# Notebook: redesigning a three-helix minibinder against a basic, aromatic RNA-ligase-like cleft

The target is RNA 2',3'-cyclic phosphodiesterase from Actinoplanes, possibly one domain of it. The site mixes two kinds of chemistry. Arginines and a lysine (R22, R25, K28, R106, R117) offer positive charge, while F23, F35, F70 and Y116 offer aromatic surface. A binder has to answer the charges without giving up the greasy contacts between them.

The starting design is a 68-residue minibinder. Helix 2, a short loop and helix 3 make its contacts; helix 1 lies largely away from the target. Both the structures and the verdicts here are computed predictions; nobody has measured binding.

Target sequence: MAVFPPAAAREDLLGRLPAGARFARPSKWHITLAFLGQVEDFRTAEVAEALAAAPRPPAFRLRLAGAGRFGAVIWTGVGGDVQALGELRESVRVALDGAGFTIDTRPFRPHLTVSYRTERGLSAALEGYAGPEWPVTGIALVESLLGNYHTLHEWPLPPGGQ

Starting binder sequence: RYRYIRRFFRRLYRVLRRLERRDPNSRLYRRMRRLIREARDAFAYAYDYQAAGEFFEEELEEIRRALR

Modelled complex:
Amino acid sequence: MAVFPPAAAREDLLGRLPAGARFARPSKWHITLAFLGQVEDFRTAEVAEALAAAPRPPAFRLRLAGAGRFGAVIWTGVGGDVQALGELRESVRVALDGAGFTIDTRPFRPHLTVSYRTERGLSAALEGYAGPEWPVTGIALVESLLGNYHTLHEWPLPPGGQ
Amino acid sequence: RYRYIRRFFRRLYRVLRRLERRDPNSRLYRRMRRLIREARDAFAYAYDYQAAGEFFEEELEEIRRALR
Repeated sequence: MAVFPPAAAREDLLGRLPAGARFARPSKWHITLAFLGQVEDFRTAEVAEALAAAPRPPAFRLRLAGAGRFGAVIWTGVGGDVQALGELRESVRVALDGAGFTIDTRPFRPHLTVSYRTERGLSAALEGYAGPEWPVTGIALVESLLGNYHTLHEWPLPPGGQ
Repeated sequence: RYRYIRRFFRRLYRVLRRLERRDPNSRLYRRMRRLIREARDAFAYAYDYQAAGEFFEEELEEIRRALR
């Protein structure tokens, strides 16, 4: 389960990163709400049913901002309505847990991973980064096949203003 | 998780052995050894181990192409 930044946000971040640096493909850039690992094909309907029933907040706005890392893993942070994002993630977690799918139990720390290895100048380039605001209007369940993401389901958020 | 990571490293070590037999002093051999170290470090920290593996698979494919 993930939120995908729109093209304008991806292009802005891409322009911030140093030329010649190796980083994750922009088409795969995302903010993870839940990682399920390997789920057997016959159980994917159970996942989708649980997520369809999960309460979702009204649409809200985020931005990519800042620099961070988890060891060798380099990421940019998330700003904007992070409270709404946290509520959305908790709703996803609770729904999946109720269906028998346990996800990461560590505190939710929203981020967008740029690289899984230390790359010279990459963290420094993200220092002080402040990207454009963009709307979160839905969430996506994706699978990874042969290194490419394929959307299995999408669910809209209610219109903003509730 | 263990099955994915075990299969991933089995493929990496297969390529490493081919490079070693060809020329253990080559830049490709050193690059491959570095790739293996970096992948181990990433798997120690990344909860999304599939995304980490896919990131390093892109470099593995570059090395395999250069081997030919």

## Round 1: Y49P

The substitution Y49P, at the start of the binder's helix 3, gives a better predicted binder and becomes the best design so far. Y49 lies against target F35, and P49 still does. The neighbouring loop changes more: the backbones of Y45 and A46 now hydrogen-bond to R106, and Y47 trades F35 and the backbone of D104 for F70. D48 also leaves F35. Perhaps the smaller side chain lets the loop settle differently.

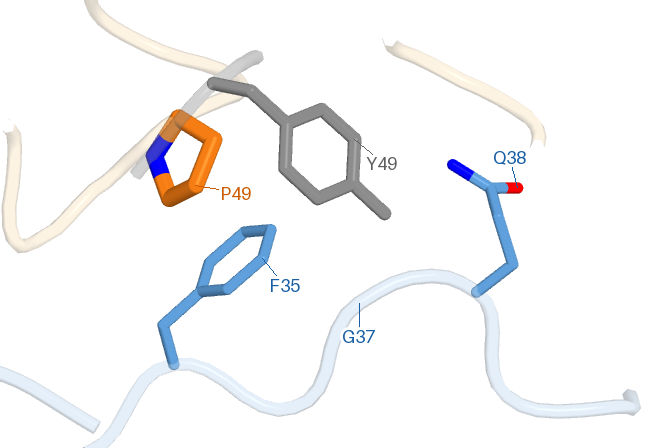
Close-up of Y49P, with the old side chain in gray, the new one in orange and target residues F35, G37 and Q38 in blue. Here and below, any dashes link polar atoms that lie close in one sampled model; the text goes by what most predictions agree on, which may be fewer bonds.

## Round 2: D41G + D48L + F55T

With D41G, D48L and F55T together, the design is predicted to bind far more weakly, so it is set aside. Before the change, D41 in helix 2 hydrogen-bonds to the backbone of A72, D48 in the loop hydrogen-bonds to H30, and F55 in helix 3 covers F23, A24, S115, Y116 and R117. The model finds no dependable placement for the variant. Threonine is much smaller than phenylalanine and not aromatic, a plausible part of the loss, but the three changes cannot be separated.

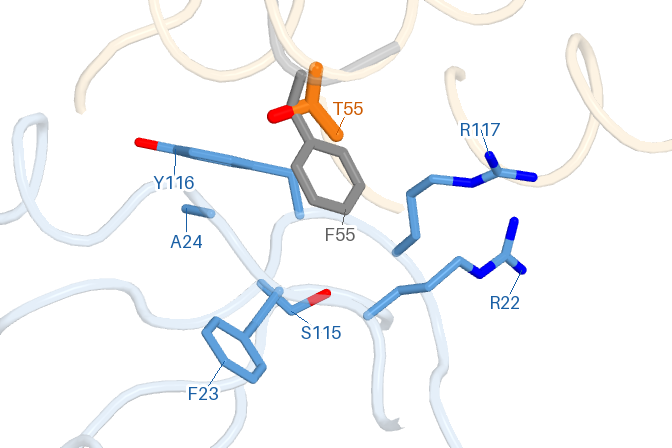
Close-up of F55T, with target residues R22, F23, A24, S115, Y116 and R117.

## Round 3: L35I + E38D + E54D

L35I, E38D and E54D combine into a variant that scores above the best design so far and replaces it. In helix 2, I35 now rests on R117, which L35 hardly reached. D38 keeps the salt bridge of E38 to R117 and adds hydrogen bonds to T118, including its backbone, along with contact to A72. In helix 3, D54 retains the salt bridge to K28 and the hydrogen bond to S144. The shorter acid at 38 seems to suit this spot, though the gain belongs to the trio.

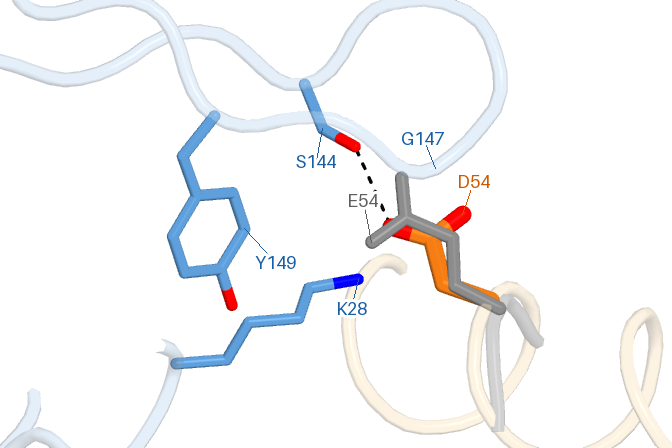
Close-up of E54D, with target residues K28, S144, G147 and Y149.

## Round 4: D41F + E59Q

Pairing D41F with E59Q leaves predicted binding greatly reduced, and the best design so far stands. D41 had bonded to the backbone of A72, while E59, in helix 3, had paired with R117 and touched R22. Glutamine is close to glutamate in size but carries no charge, so it cannot form that salt bridge. This may contribute; so may the bulky phenylalanine at 41. No reliable pose emerges to tell them apart.

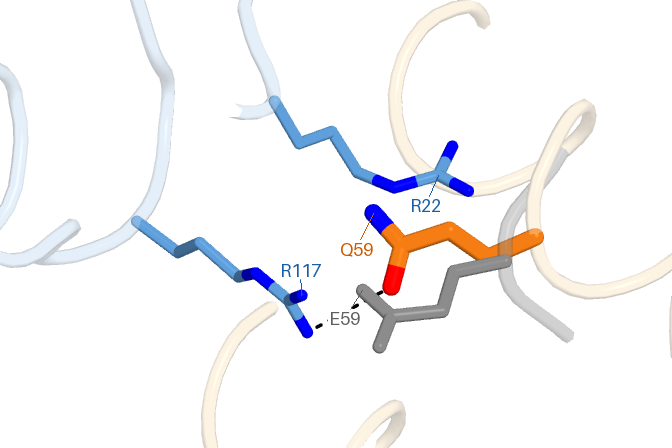
Close-up of E59Q, with target residues R22 and R117.

## Round 5: P49I + F55L + F56W

The substitutions P49I, F55L and F56W, all in helix 3, make a far poorer predicted binder, and none is kept. P49 had rested on F35, F55 had spread across R22, F23, A24, S115, Y116 and R117, and F56 had covered Y116 and R117. Leucine is greasy but lacks an aromatic ring, and tryptophan is larger than phenylalanine. Either mismatch could matter; the model gives no trustworthy interface from which to decide.

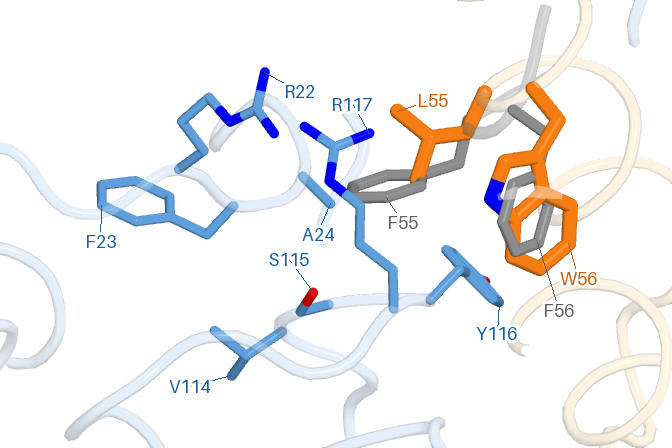
Close-up of F55L and F56W, with target residues R22, F23, A24, V114, S115, Y116 and R117.

## Round 6: I35L + P49R + E58K

I35L, P49R and E58K are tried together, and the result scores far below the best design so far, which is retained. I35 had been in contact with R117, P49 with F35, and E58 in helix 3 had formed a salt bridge with R25. Lysine at 58 would put positive charge where the target is already positive, a likely source of repulsion. P49R adds another positive charge near a basic site. The variant's placement is too uncertain to apportion blame.

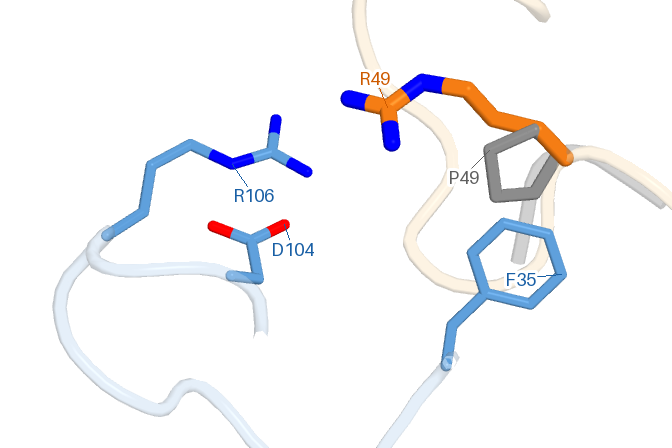
Close-up of P49R, with target residues F35, D104 and R106.

## Round 7: D38E + E58Y + E59T

Changing D38E, E58Y and E59T at once is predicted to weaken binding severely, so the earlier sequence carries on. D38 had held R117 and T118, E58 had paired with R25, and E59 had paired with R117 while touching R22. Two of the three substitutions remove a negative charge facing arginines, which probably costs attraction. D38E keeps its charge, and its own effect is hidden by the others.

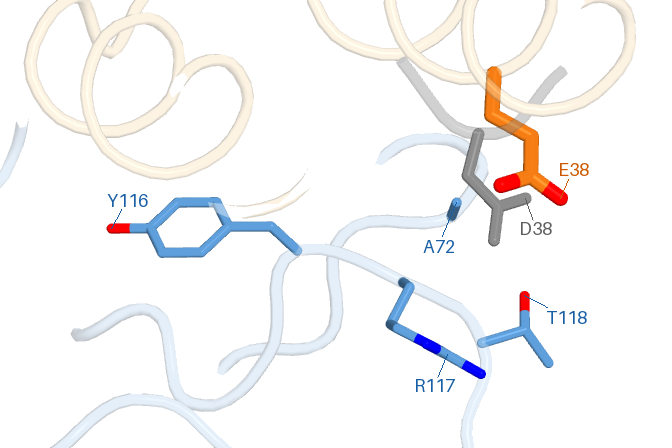
Close-up of D38E, with target residues A72, Y116, R117 and T118.

## Round 8: D48V

D48V, a single change in the loop, is a poorer predicted binder and is not carried forward. D48 hydrogen-bonds to H30; V48 instead sits against T32 and F35. Y47 shifts too, gaining T32 and a hydrogen bond to the backbone of R109 but losing F70. Q50 leaves S144, and D54 leaves G147. The new greasy contact apparently does not repay the lost polar one.

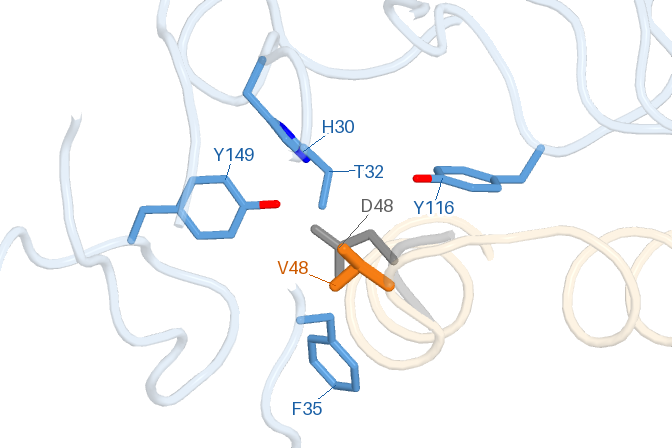
Close-up of D48V, with target residues H30, T32, F35, Y116 and Y149.

## Round 9: A42S + Y45K

A42S and Y45K, both in helix 2, together improve predicted binding, and the pair enters the best design so far. S42 stays against Y116, as A42 did, and adds a hydrogen bond to its backbone. K45 keeps contact with F70 and its own backbone bond to R106 but gives up G71. The small polar serine offers a modest reason for the gain; what the lysine contributes is not clear from its contacts.

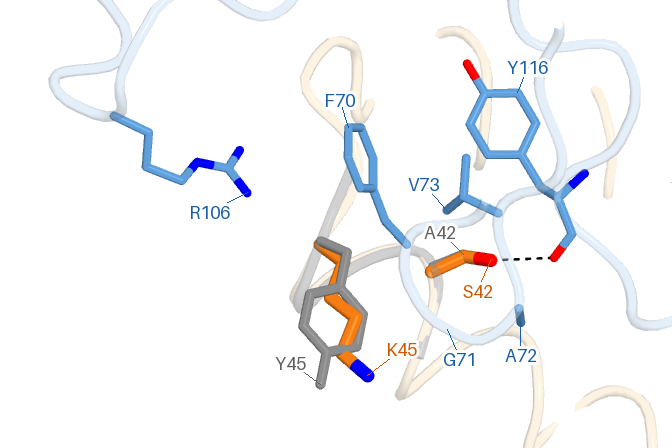
Close-up of Y45K and A42S, with target residues F70, G71, A72, V73, R106 and Y116.

## Round 10: Y4I + E20R + I36V

For Y4I, E20R and I36V, predicted binding is essentially unchanged, and the best design so far is kept as it was. Y4 and E20 belong to helix 1 and I36 to helix 2, and none has a steady target contact beforehand. Afterwards only I4 gains one, with Q38. Elsewhere, D54 loses its salt bridge to K28. Positions this remote may simply have little influence.

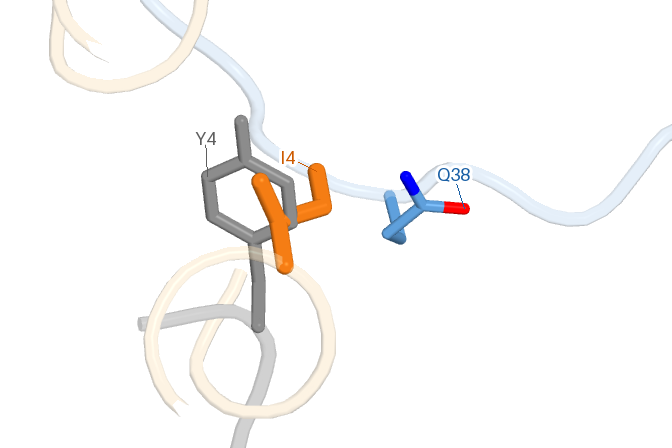
Close-up of Y4I, with target residue Q38.

## Round 11: D38S + D48E + E59F

The combination D38S, D48E and E59F is predicted to bind much more weakly and is dropped. D38 had bridged to R117 and bonded to T118, D48 had bonded to H30, and E59 had formed salt bridges with both R22 and R117. Serine and phenylalanine carry no charge, so two acids facing arginines disappear, a probable cost. D48E retains its charge but is longer; its share cannot be isolated without a dependable pose.

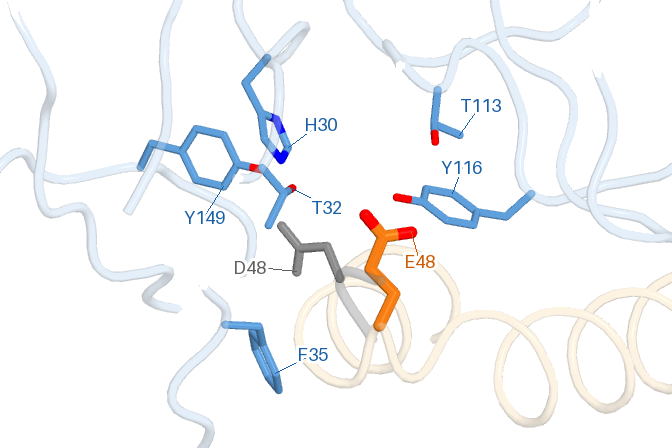
Close-up of D48E, with the variant laid onto the earlier design's pose beside target residues H30, T32, F35, T113, Y116 and Y149.

## Round 12: R1M + Y2S

R1M and Y2S, at the binder's N-terminus, yield a far better predicted binder, which becomes the best design so far. Neither R1 nor Y2 had a steady target contact. M1 now reaches F35, whereas S2 still touches nothing. A greasy, uncharged side chain suits an aromatic neighbour better than arginine might, but one new contact hardly accounts for so large a change, and the pair was not split.

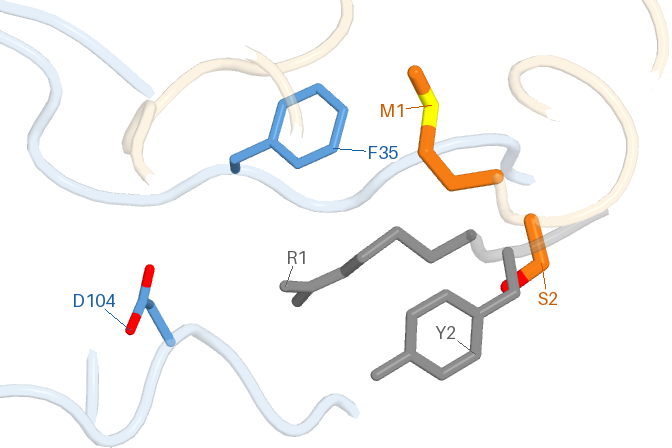
Close-up of R1M and Y2S, with target residues F35 and D104.

## Round 13: D54V

D54V, alone in helix 3, scores below the best design so far, so D54 remains. The aspartate forms a salt bridge with K28, hydrogen-bonds to S144 and touches G147. Valine keeps G147 and lies against K28 and Y149, but has no charge to offer the lysine. Nearby, D48 picks up T32 and Q50 bonds to the backbone of S144. These gains seemingly do not make up for the missing acid.

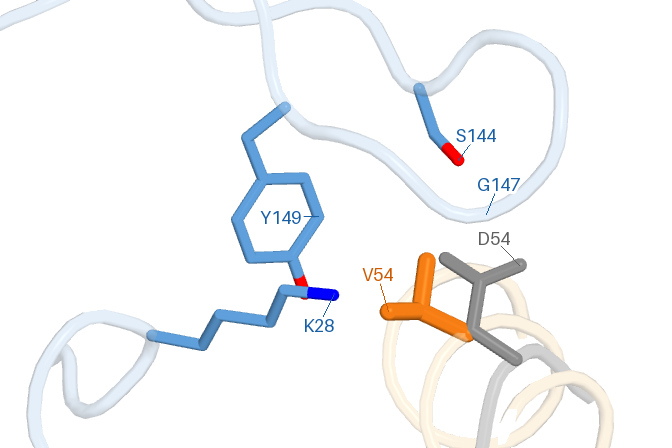
Close-up of D54V, with target residues K28, S144, G147 and Y149.

## Round 14: D38T + D41Q + F55E

When D38T, D41Q and F55E are combined, predicted binding falls steeply, and the variant goes no further. D38 had served R117 and T118, D41 the backbone and surface of A72, and F55 the broad patch from R22 to R117. F55E swaps an aromatic ring for a charged chain beside F23 and Y116, a poor match in polarity. With no settled interface, that remains one suspect among three.

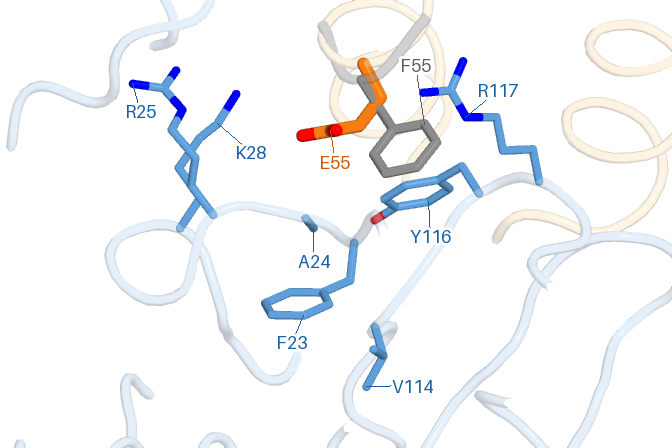
Close-up of F55E, with target residues F23, A24, R25, K28, V114, Y116 and R117.

## Round 15: R34D

R34D, in helix 2, leaves predicted binding about where it was, and R34 is retained. R34 places positive charge near R117, so an acid looks attractive on paper. Yet D34 hardly meets R117 and forms no salt bridge. Removing a nearby like charge appears to be worth little when the replacement does not engage.

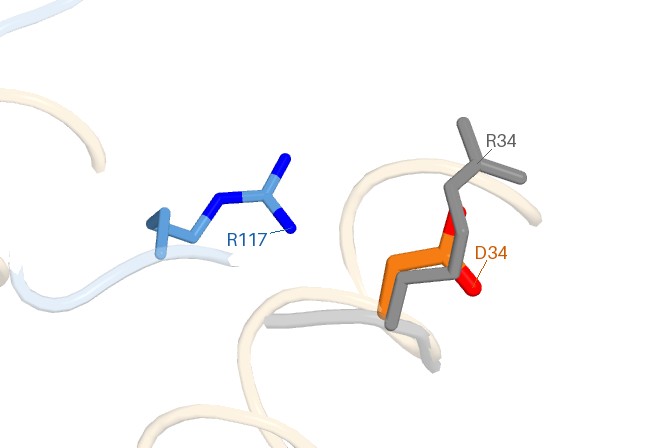
Close-up of R34D, with target residue R117.

## Round 16: K45L

K45L scores level with the best design so far and is not adopted. Both side chains rest on F70, and the backbone at 45 keeps its bond to R106. Around them, E59 gains contact with R117, D54 loses its salt bridge to K28, and F55 leaves R22. The shared contact with F70 may explain why the exchange makes little difference.

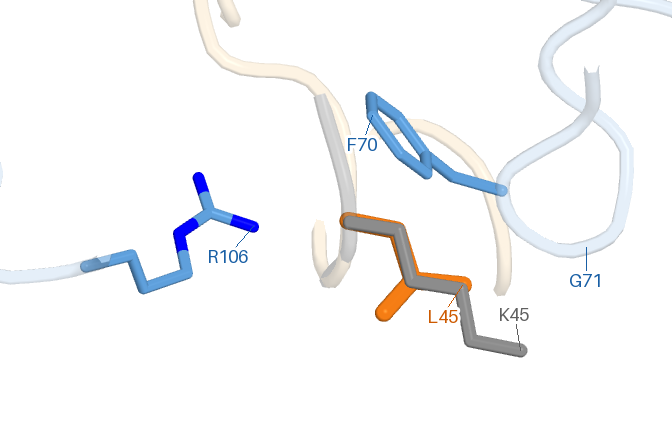
Close-up of K45L, with target residues F70, G71 and R106.

## Round 17: D41S + A52S + F55W

D41S, A52S and F55W together are predicted to bind more weakly, so the earlier residues stay. S41 preserves D41's contact with A72 and the hydrogen bond to its backbone. S52, in helix 3, hardly meets Y116, where A52 had rested against it. W55 covers most of F55's patch but misses R117. I35 also leaves R117, and S42 and A46 leave Y116. The larger ring may fit less well, though A52S could share responsibility.

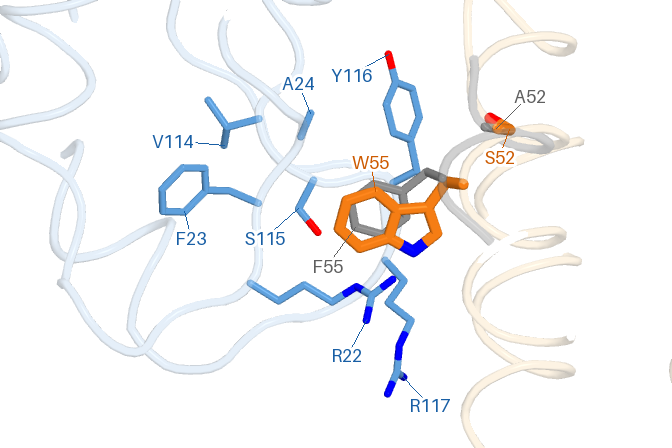
Close-up of F55W and A52S, with target residues R22, F23, A24, V114, S115, Y116 and R117.

## Round 18: K45W + F56Q

K45W with F56Q makes a far poorer predicted binder, and neither change is kept. K45 had touched F70, and F56 had covered Y116 and R117. Glutamine is polar and lacks the ring that faced Y116, a reasonable suspect, but bulky tryptophan arrives in the same step and the model offers no firm placement.

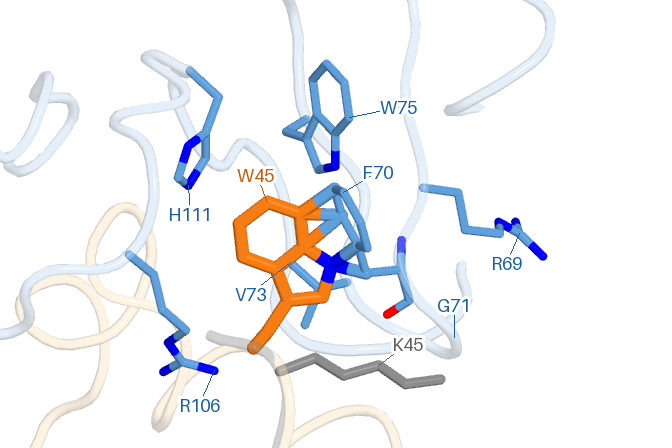
Close-up of K45W, with target residues R69, F70, G71, V73, W75, R106 and H111.

## The final design

The overall best is the design from the R1M + Y2S round. It also carries Y49P, L35I, E38D, E54D, A42S and Y45K, and is predicted to bind far more tightly than the start.

Final binder sequence: MSRYIRRFFRRLYRVLRRLERRDPNSRLYRRMRRIIRDARDSFAKAYDPQAAGDFFEEELEEIRRALR

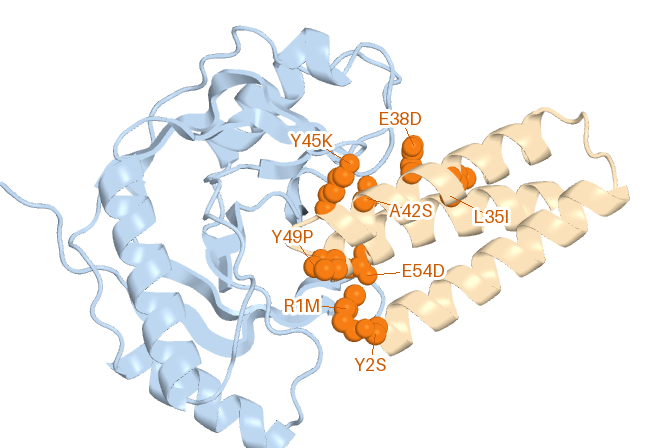
The whole final complex, with the target in pale blue, the binder in pale orange and the side chains that differ from the start as orange spheres.

## What this target wants from a binder

The predictions favor acids facing the target's basic residues. D54 has the clearest support: replacing it with valine, alone, weakens predicted binding while losing the link to K28. D38 and E59 toward R117, and E58 toward R25, fit the same pattern, but their replacements were always tested in groups. Aspartate at 38 arrived with a gain, and the return to glutamate came in a weaker group, so its advantage is likely rather than shown.

Between the charges, the site favors aromatic rings at 55 and 56, over F23, Y116 and R117. Every group that altered them did worse, including those with leucine or tryptophan, so phenylalanine is the safer choice. In the loop, D48 should stay polar toward H30: valine alone is worse. At 49, small proline beside F35 is favored on its own evidence.

Other positions ask for less. At 41, a side chain able to bond to A72's backbone seems sensible, while serine at 42 and a greasy N-terminal residue near F35 came with gains shared with partners. Position 45 accepts lysine or leucine about equally, and R34 can change without much effect. What to avoid is extra positive charge near the arginines, lost acids, and polar or poorly sized replacements at the aromatic core.